The surface this binder covers, on a DUF1934 domain-containing protein from Lactobacillus, is made mostly of β-strands, with aromatic and aliphatic side chains lying among polar and charged ones. The binder is a 75-residue, three-helix miniprotein. All structures here are computed, and every verdict on binding is a prediction drawn from a modelled interface, not a measurement.

The target: MTKVKIDFTSRITQGKENETFTKKCQGELIESGETTRVSYLEDGKVPVKILIRENNVIIRRGRDQNNYSQLHFIVGERKDCRYVAQGYQMDLQSTTEFIKFFSKNNNSRELQIEYNLYSGLYLIGNYTVTLIFT

The starting binder: MSSIVRLYRSILFLIDSFADYPVTSEHELHLLYILKVLVQQHADSGDDDDDDADAFQELDEILDSLIDRYKRRRR

Backbone model:
């Protein structure tokens, strides 16, 4: 188990509009075989767990079964995702453009994901997420 | 109770929860975009021979107002 600093950047695009979000926090990184697990508290409150394998990433945000999301990313595959807010369940689907997970200099690692989120045939938006673990 | 009334109530309930469960601005905007798409999906799903069209328009206007308010807070 390795304590890491996490630099999070997310870009959400819908139509012609986009927004960029950045956050810094601390978490834990565990490597076992071909799997990397990351866990942290977003804003000190919301648990986030990330499971990283080659071209296969799962991100679960939240612990409360009435308030959580689980996003699944496999490049070239449409995957089921779930978003639950105050008990209202939304079954969504991802299509993933790329996943990159690599070592940077000086013991840092970087995860990049670009994906689209759908409800059926309806595009919700395009998302680019970058996490840097130091 | 019709499916549109359930969606309407769910949106109002979720709006109230933003104050009780503050998440990052990303999650609030993300949820609003998801809800706009779900409203459009319900509006398109073919049960439109009653006053559902007015309810869908009202929901869409509420969501637009919330998105606009969120974007003003980001400035």

Each mutant is built on the best design so far, the incumbent, and compared with it. Substitutions always refer to the binder.

## Positions 29 and 74

If I introduce L29F and R74E, does predicted binding go down? Yes, sharply. In the starting binder, L29 rests on target E19, while R74 forms a salt bridge with that glutamate, hydrogen-bonds to the target's T20 backbone and leans on its F21. The mutant cannot be placed with confidence. Charge repulsion from E19 is a plausible cause, though the bulkier F29 may contribute.

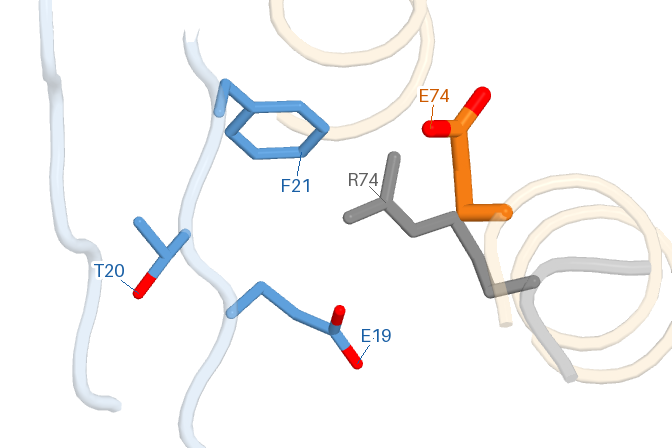
R74E beside target E19, T20 and F21, with the old side chain gray, the new one orange and target residues blue. Dashes in these pictures mark polar contacts in a single prediction; a bond that most other predictions lack is treated as absent in the text.

## Positions 10 and 13

What's the verdict on S10V with F13W? Favorable: stronger predicted binding. On helix 1, valine keeps serine's contact with target Y88 and adds A85, a good setting for a small nonpolar group. Tryptophan lies against target Q86 as phenylalanine did, but can also donate a hydrogen bond to it. Either could explain the gain, and both go into the new incumbent.

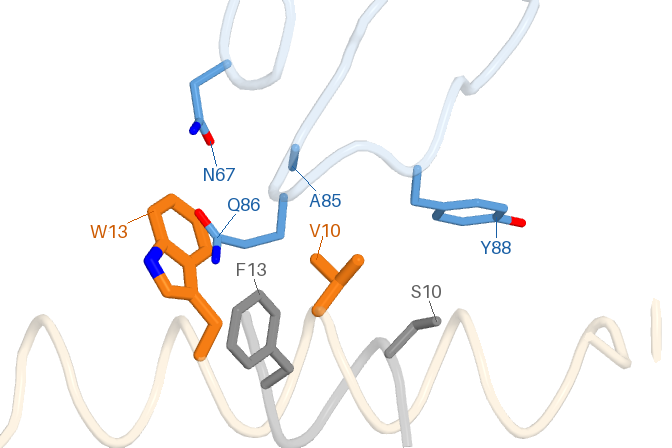
F13W and S10V with target A85, Q86 and Y88.

## Positions 26, 31, 34 and 41

Is binding impaired by E26N, L31K, I34L and Q41A? Yes, severely, by prediction, and no reliable bound arrangement emerges. All four sit on helix 2. L31 normally covers target A85 and M90, and I34 nestles among target Y83, L92, L117 and I124. A lysine probably suits this greasy area poorly, while alanine cannot make Q41's hydrogen bond to target S119.

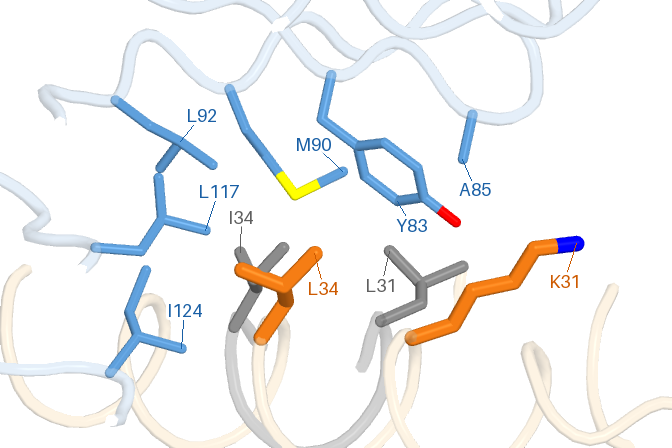
I34L and L31K among target Y83, A85, M90, L92, L117 and I124.

## Positions 13, 26, 27 and 44

I need a binder at least as good as the incumbent. Does W13S, E26Q, H27L, D44S clear that bar? No, it is predicted to fall far short. Hydrogen bonds disappear at all four sites: to target Q86, S10, R61 and Y122, respectively. The binder shifts, and L27 settles against target S69 and Y83, apparently a poor exchange for those polar anchors.

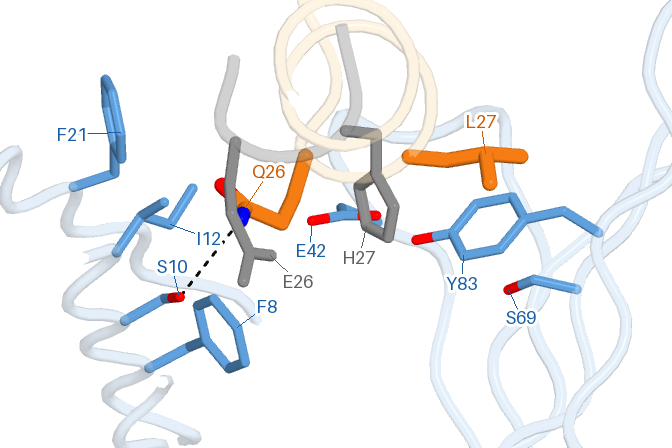
E26Q and H27L with target F8, S10, F21, E42, S69 and Y83.

## Positions 26, 31, 33 and 74

If I make E26D, L31H, Y33L and R74Q, does binding go down? Yes, it is predicted to drop. The shorter D26 loses target I12 and puts its charge near target E42. H31 trades the target's A85 and M90 for Y83, L33 only grazes its neighbours, and Q74 gives up arginine's salt bridge and hydrogen bond. Any of these could be costly.

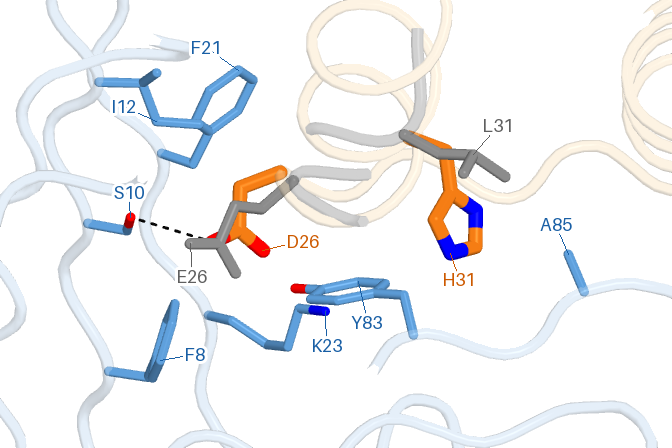
E26D and L31H with target F8, S10, I12, F21, Y83 and A85.

## Positions 38 and 71

How do L38D and K71R fare? Indifferently: no real change in predicted binding. Aspartate keeps leucine's contact with target M90 and adds a hydrogen bond to Y88, which may offset the cost of a charge there. R71 touches target E17 without lysine's salt bridge. The incumbent stays.

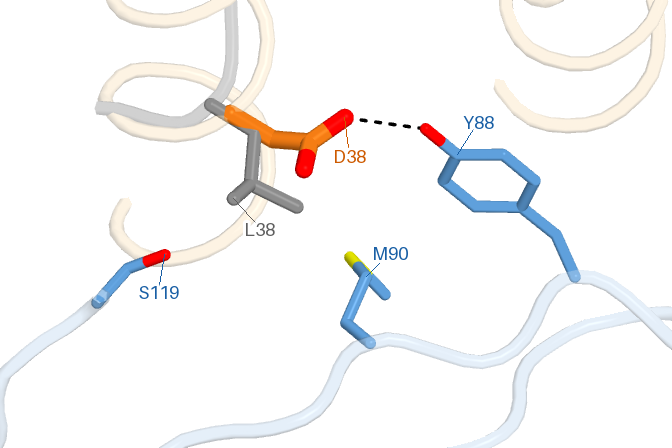
L38D with target Y88, M90 and S119.

## Positions 29, 30, 31 and 42

Do L29N, H30Y, L31N and H42Y impair binding? Yes, the predicted loss is large. Replacing the two leucines with asparagine removes steady contact with target E19 and F21 and loosens the hold on A85 and M90. Y30 hydrogen-bonds to target S10 and Y115 instead of Y83, and Y42 finds no lasting partner. The lost nonpolar packing is a likely culprit.

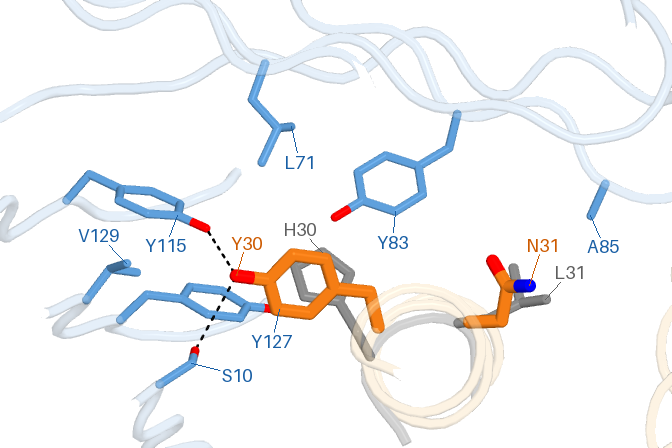
H30Y and L31N with target S10, Y83, A85, Y115 and Y127.

## Positions 13 and 74

Does W13H with R74Y measure up to the incumbent? No, it is predicted to fall short. Histidine preserves both the packing and the hydrogen bond at target Q86. Tyrosine keeps target F21 but loses the bonds to E19 and T20. That points toward position 74, even though binder K71 picks up a salt bridge to E19.

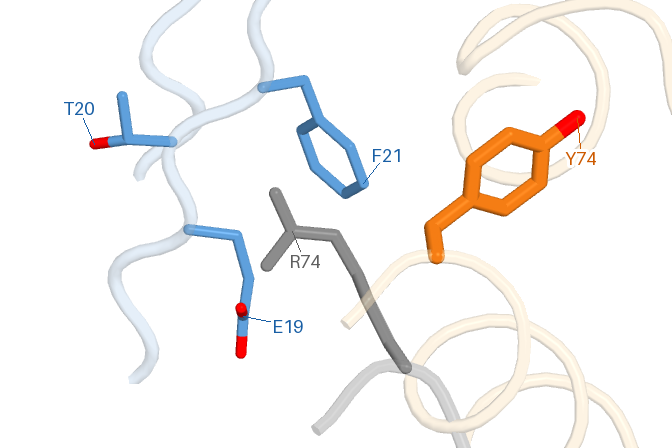
R74Y with target E19, T20 and F21.

## Positions 33 and 40

If I try Y33G and Q40L, does predicted binding drop? No, it holds steady. Glycine surrenders most of the ring's contact with target I12 and Q14, but binder L29 now reaches both, and L40 sits more firmly on target Y122 than glutamine did. The tyrosine seems dispensable, at least with this compensation. Neither substitution is kept.

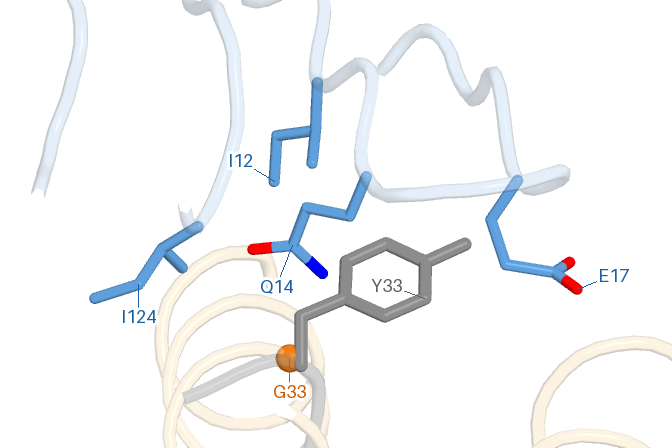
Y33G with target I12, Q14, E17 and I124.

## Positions 7, 41, 44 and 71

What's the verdict on L7M, Q41S, D44W and K71N? Unfavorable: much weaker predicted binding. M7 still meets target Y88, but the short S41 loses the hydrogen bond to target S119, and W44 merely brushes target Y122, where aspartate made another. N71 also drops the salt bridge to target E17. Since K71R lost that bridge harmlessly, I suspect the end of helix 2.

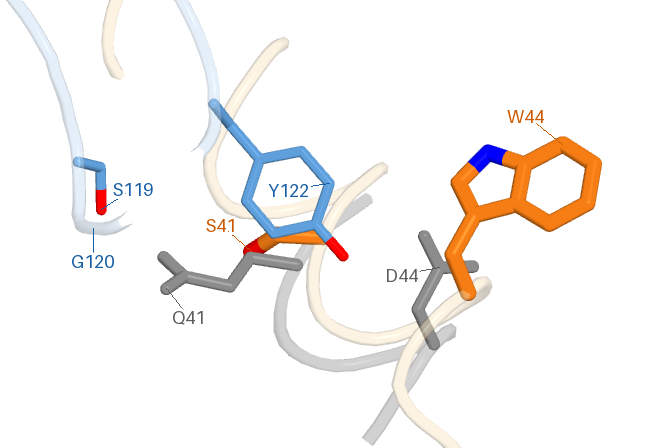
Q41S and D44W with target S119, G120 and Y122.

## Positions 35 and 71

Is binding impaired by L35Q and K71L? No, it is predicted to be preserved. Position 35 only skims target M90 either way. L71 lies against target E17 and E19 with no salt bridge, again suggesting that the lysine's charge is optional. Binder L31 loses its contacts while R9 gains a hydrogen bond to target Y88, so changes elsewhere may balance. The incumbent remains.

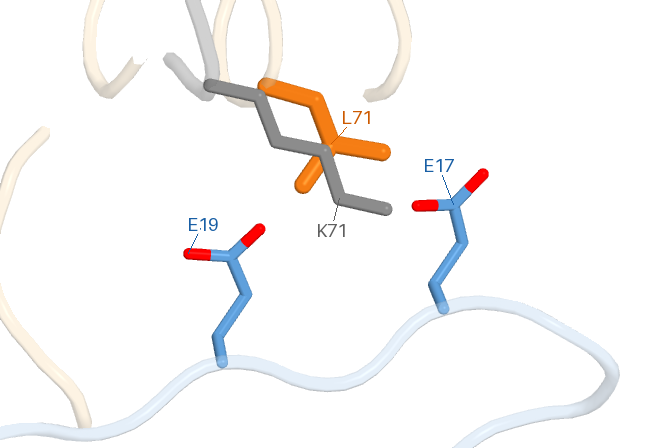
K71L with target E17 and E19.

## Positions 25, 33, 34 and 40

Does S25K, Y33K, I34T, Q40M match the incumbent? No, its predicted binding is far weaker. K25 and M40 gain packing on target F21 and Y122, and K33 exchanges target I12 for a salt bridge to E17. But the smaller, polar T34 loses target Y83 and L117. Underfilling that hydrophobic patch may outweigh the additions.

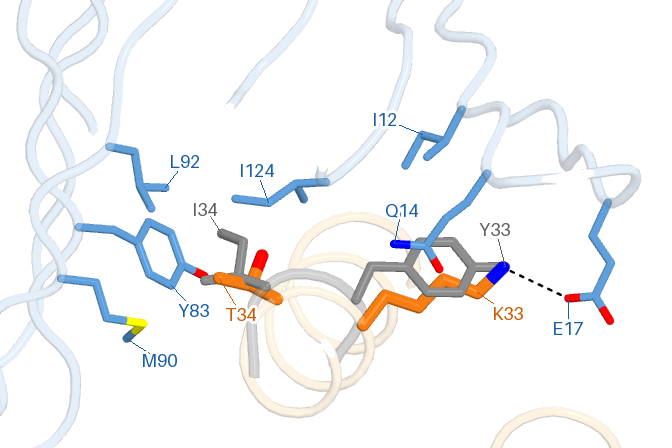
I34T and Y33K with target Q14, E17, Y83, L92 and I124.

## Positions 6 and 30

If I introduce R6N and H30N, does binding go down? No, it is predicted to go up. N6 touches target Y88 just as arginine did. N30 packs less widely than histidine, but its amide hydrogen-bonds to both target Y83 and Y127, where histidine bonded only to Y83. A compact link between two tyrosines is an appealing explanation, though R6N may help. This becomes the incumbent.

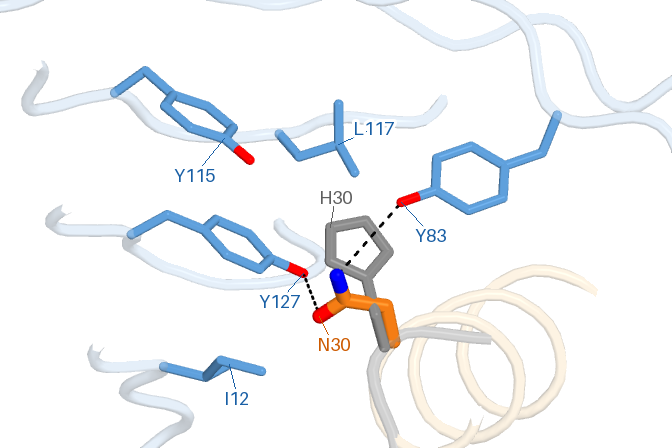
H30N with target Y83, Y115, L117 and Y127.

## Positions 10 and 31

What do V10F and L31A do? They make predicted binding much weaker. The large F10 spreads onto target Q86, and binder R9 and W13 lose their hydrogen bonds to that residue, suggesting crowding. Meanwhile, alanine hardly reaches target A85 and M90, which leucine covered.

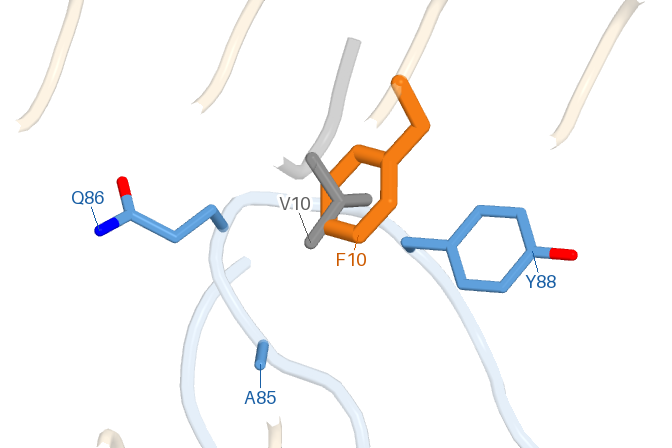
V10F with target A85, Q86 and Y88.

## Positions 17 and 21

Is binding harmed by S17R and Y21R? No, the prediction is essentially unchanged. Neither position, on helix 1 and the following loop, holds a steady contact with the target before or after. The arginines appear to have nothing to work with and are not carried forward.

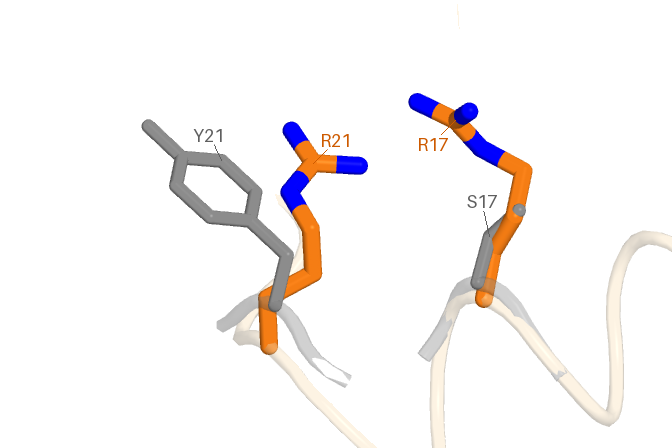
S17R and Y21R, with no target residue close enough to draw.

## Positions 24, 33, 69 and 71

Does T24E, Y33Q, R69E, K71R clear the incumbent's bar? Yes, and it is predicted to surpass it. R71 trades lysine's salt bridge to target E17 for one to E19 and hydrogen-bonds to target Q14. Q33 keeps Q14 and swaps target I12 for I124. E24 only grazes the target, and E69 has no steady contact.

Binder N30 also gains a hydrogen bond to target Q14, and S25 gains one to target E42. K71R brought no gain alongside L38D, so the richer polar network probably depends on the combination. All four substitutions are kept.

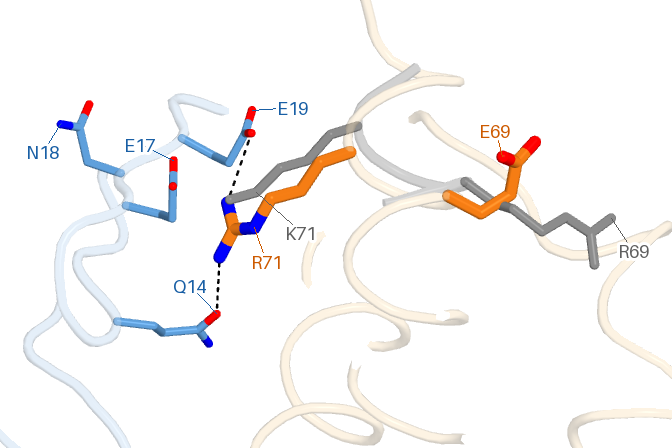
K71R and R69E with target Q14, E17, N18 and E19.

## Positions 10, 26, 29 and 30

If I add V10I, E26A, L29Y and N30Q, does predicted binding fall? Yes, it does. I10 keeps valine's partners, and Y29 gains target I12 as A26 loses it. The longer Q30 still hydrogen-bonds to target Y83, but exchanges its bonds to Q14 and Y127 for one to Y115. An extra methylene may be enough to misplace the amide.

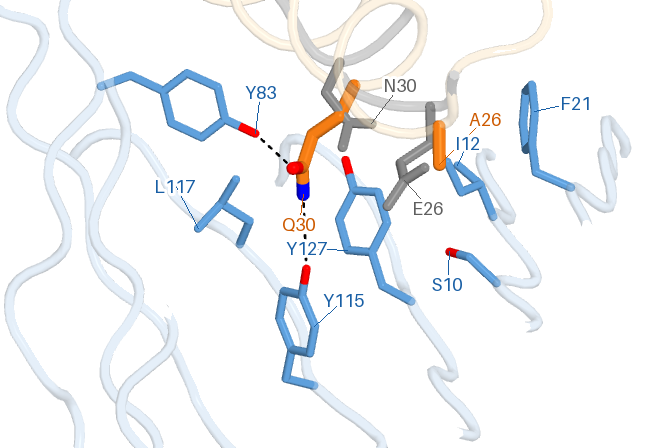
N30Q and E26A with target I12, F21, Y83, Y115 and Y127.

## Positions 25 and 57

What's the verdict on S25P with Q57R? Unfavorable: weaker predicted binding. Position 57 stays clear of the target. In the loop before helix 2, proline cannot make serine's hydrogen bond to target E42, and binder N30 loses its bond to target Q14 and some packing. The rigid ring may disturb how the helix begins.

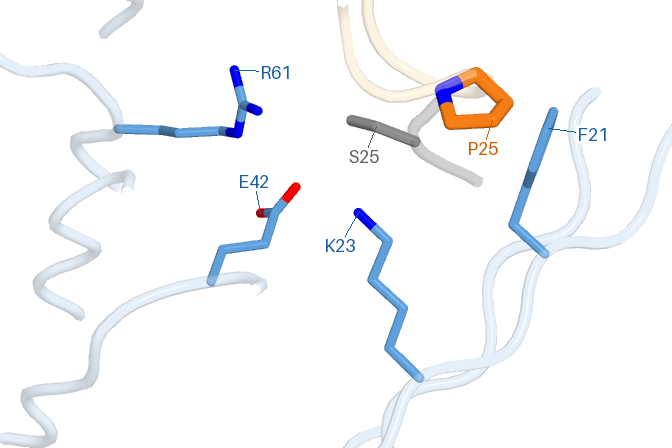
S25P with target F21, K23, E42 and R61.

## Positions 10 and 74

Is binding impaired by V10A and R74Q? Yes, according to the prediction. Alanine keeps target Y88 but no longer reaches A85. Glutamine makes only glancing contact with target E19 and F21, losing arginine's salt bridge and backbone hydrogen bond. Both losses could matter, and the incumbent stands.

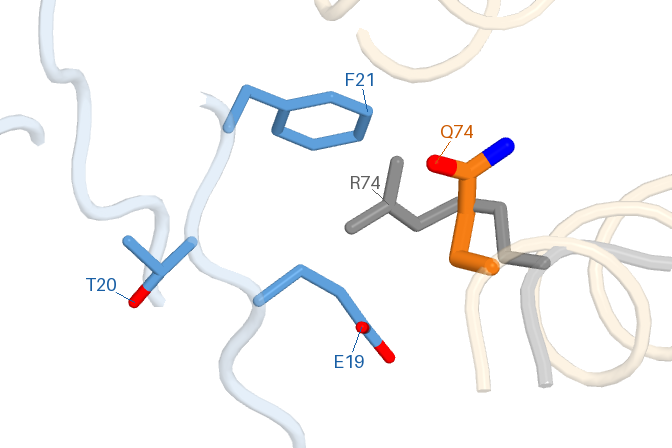
R74Q with target E19, T20 and F21.

## What this target wants

The best design carries R6N, S10V, F13W, T24E, H30N, Y33Q, R69E and K71R. It is predicted to bind far better than the start, with a confidently modelled interface.

Its sequence: MSSIVNLYRVILWLIDSFADYPVESEHELNLLQILKVLVQQHADSGDDDDDDADAFQELDEILDSLIDEYRRRRR

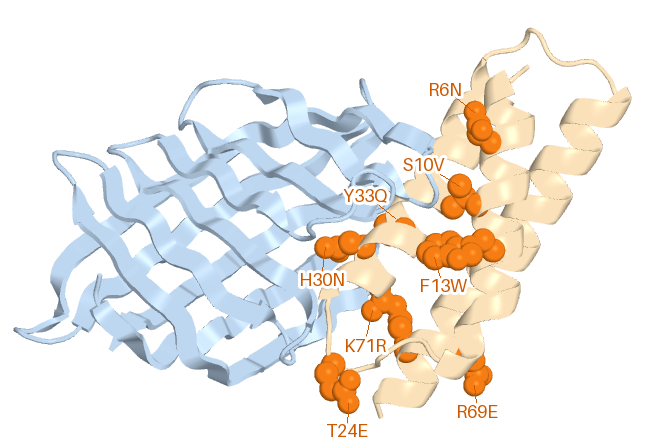
The final complex, with the target pale blue, the binder pale orange and side chains that differ from the start as orange spheres.

Substitutions always came in groups, so each position's role is an inference. The predictions favor a nonpolar middle on helix 2, with L31 over target A85 and M90 and I34 among target Y83, M90, L92 and I124. On helix 1, they favor valine at 10, against target A85 and Y88, and tryptophan at 13, on target Q86.

Around that core, they favor polar side chains of the right reach. Binder N30 links target Q14, Y83 and Y127, while S25, H27, Q41 and D44 hydrogen-bond to target E42, R61, S119 and Y122, respectively. E26 lies across target F8, I12 and F21. On helix 3, arginines at 71 and 74 pair with target E19. Position 71 tolerates alternatives, as does 33, but every mutant lacking R74 fares worse.

The predictions argue against shrinking L31 or I34 or making them polar, resizing V10, replacing E26, putting proline at 25, and giving up the charge at 74 or the hydrogen bonds at 41 and 44.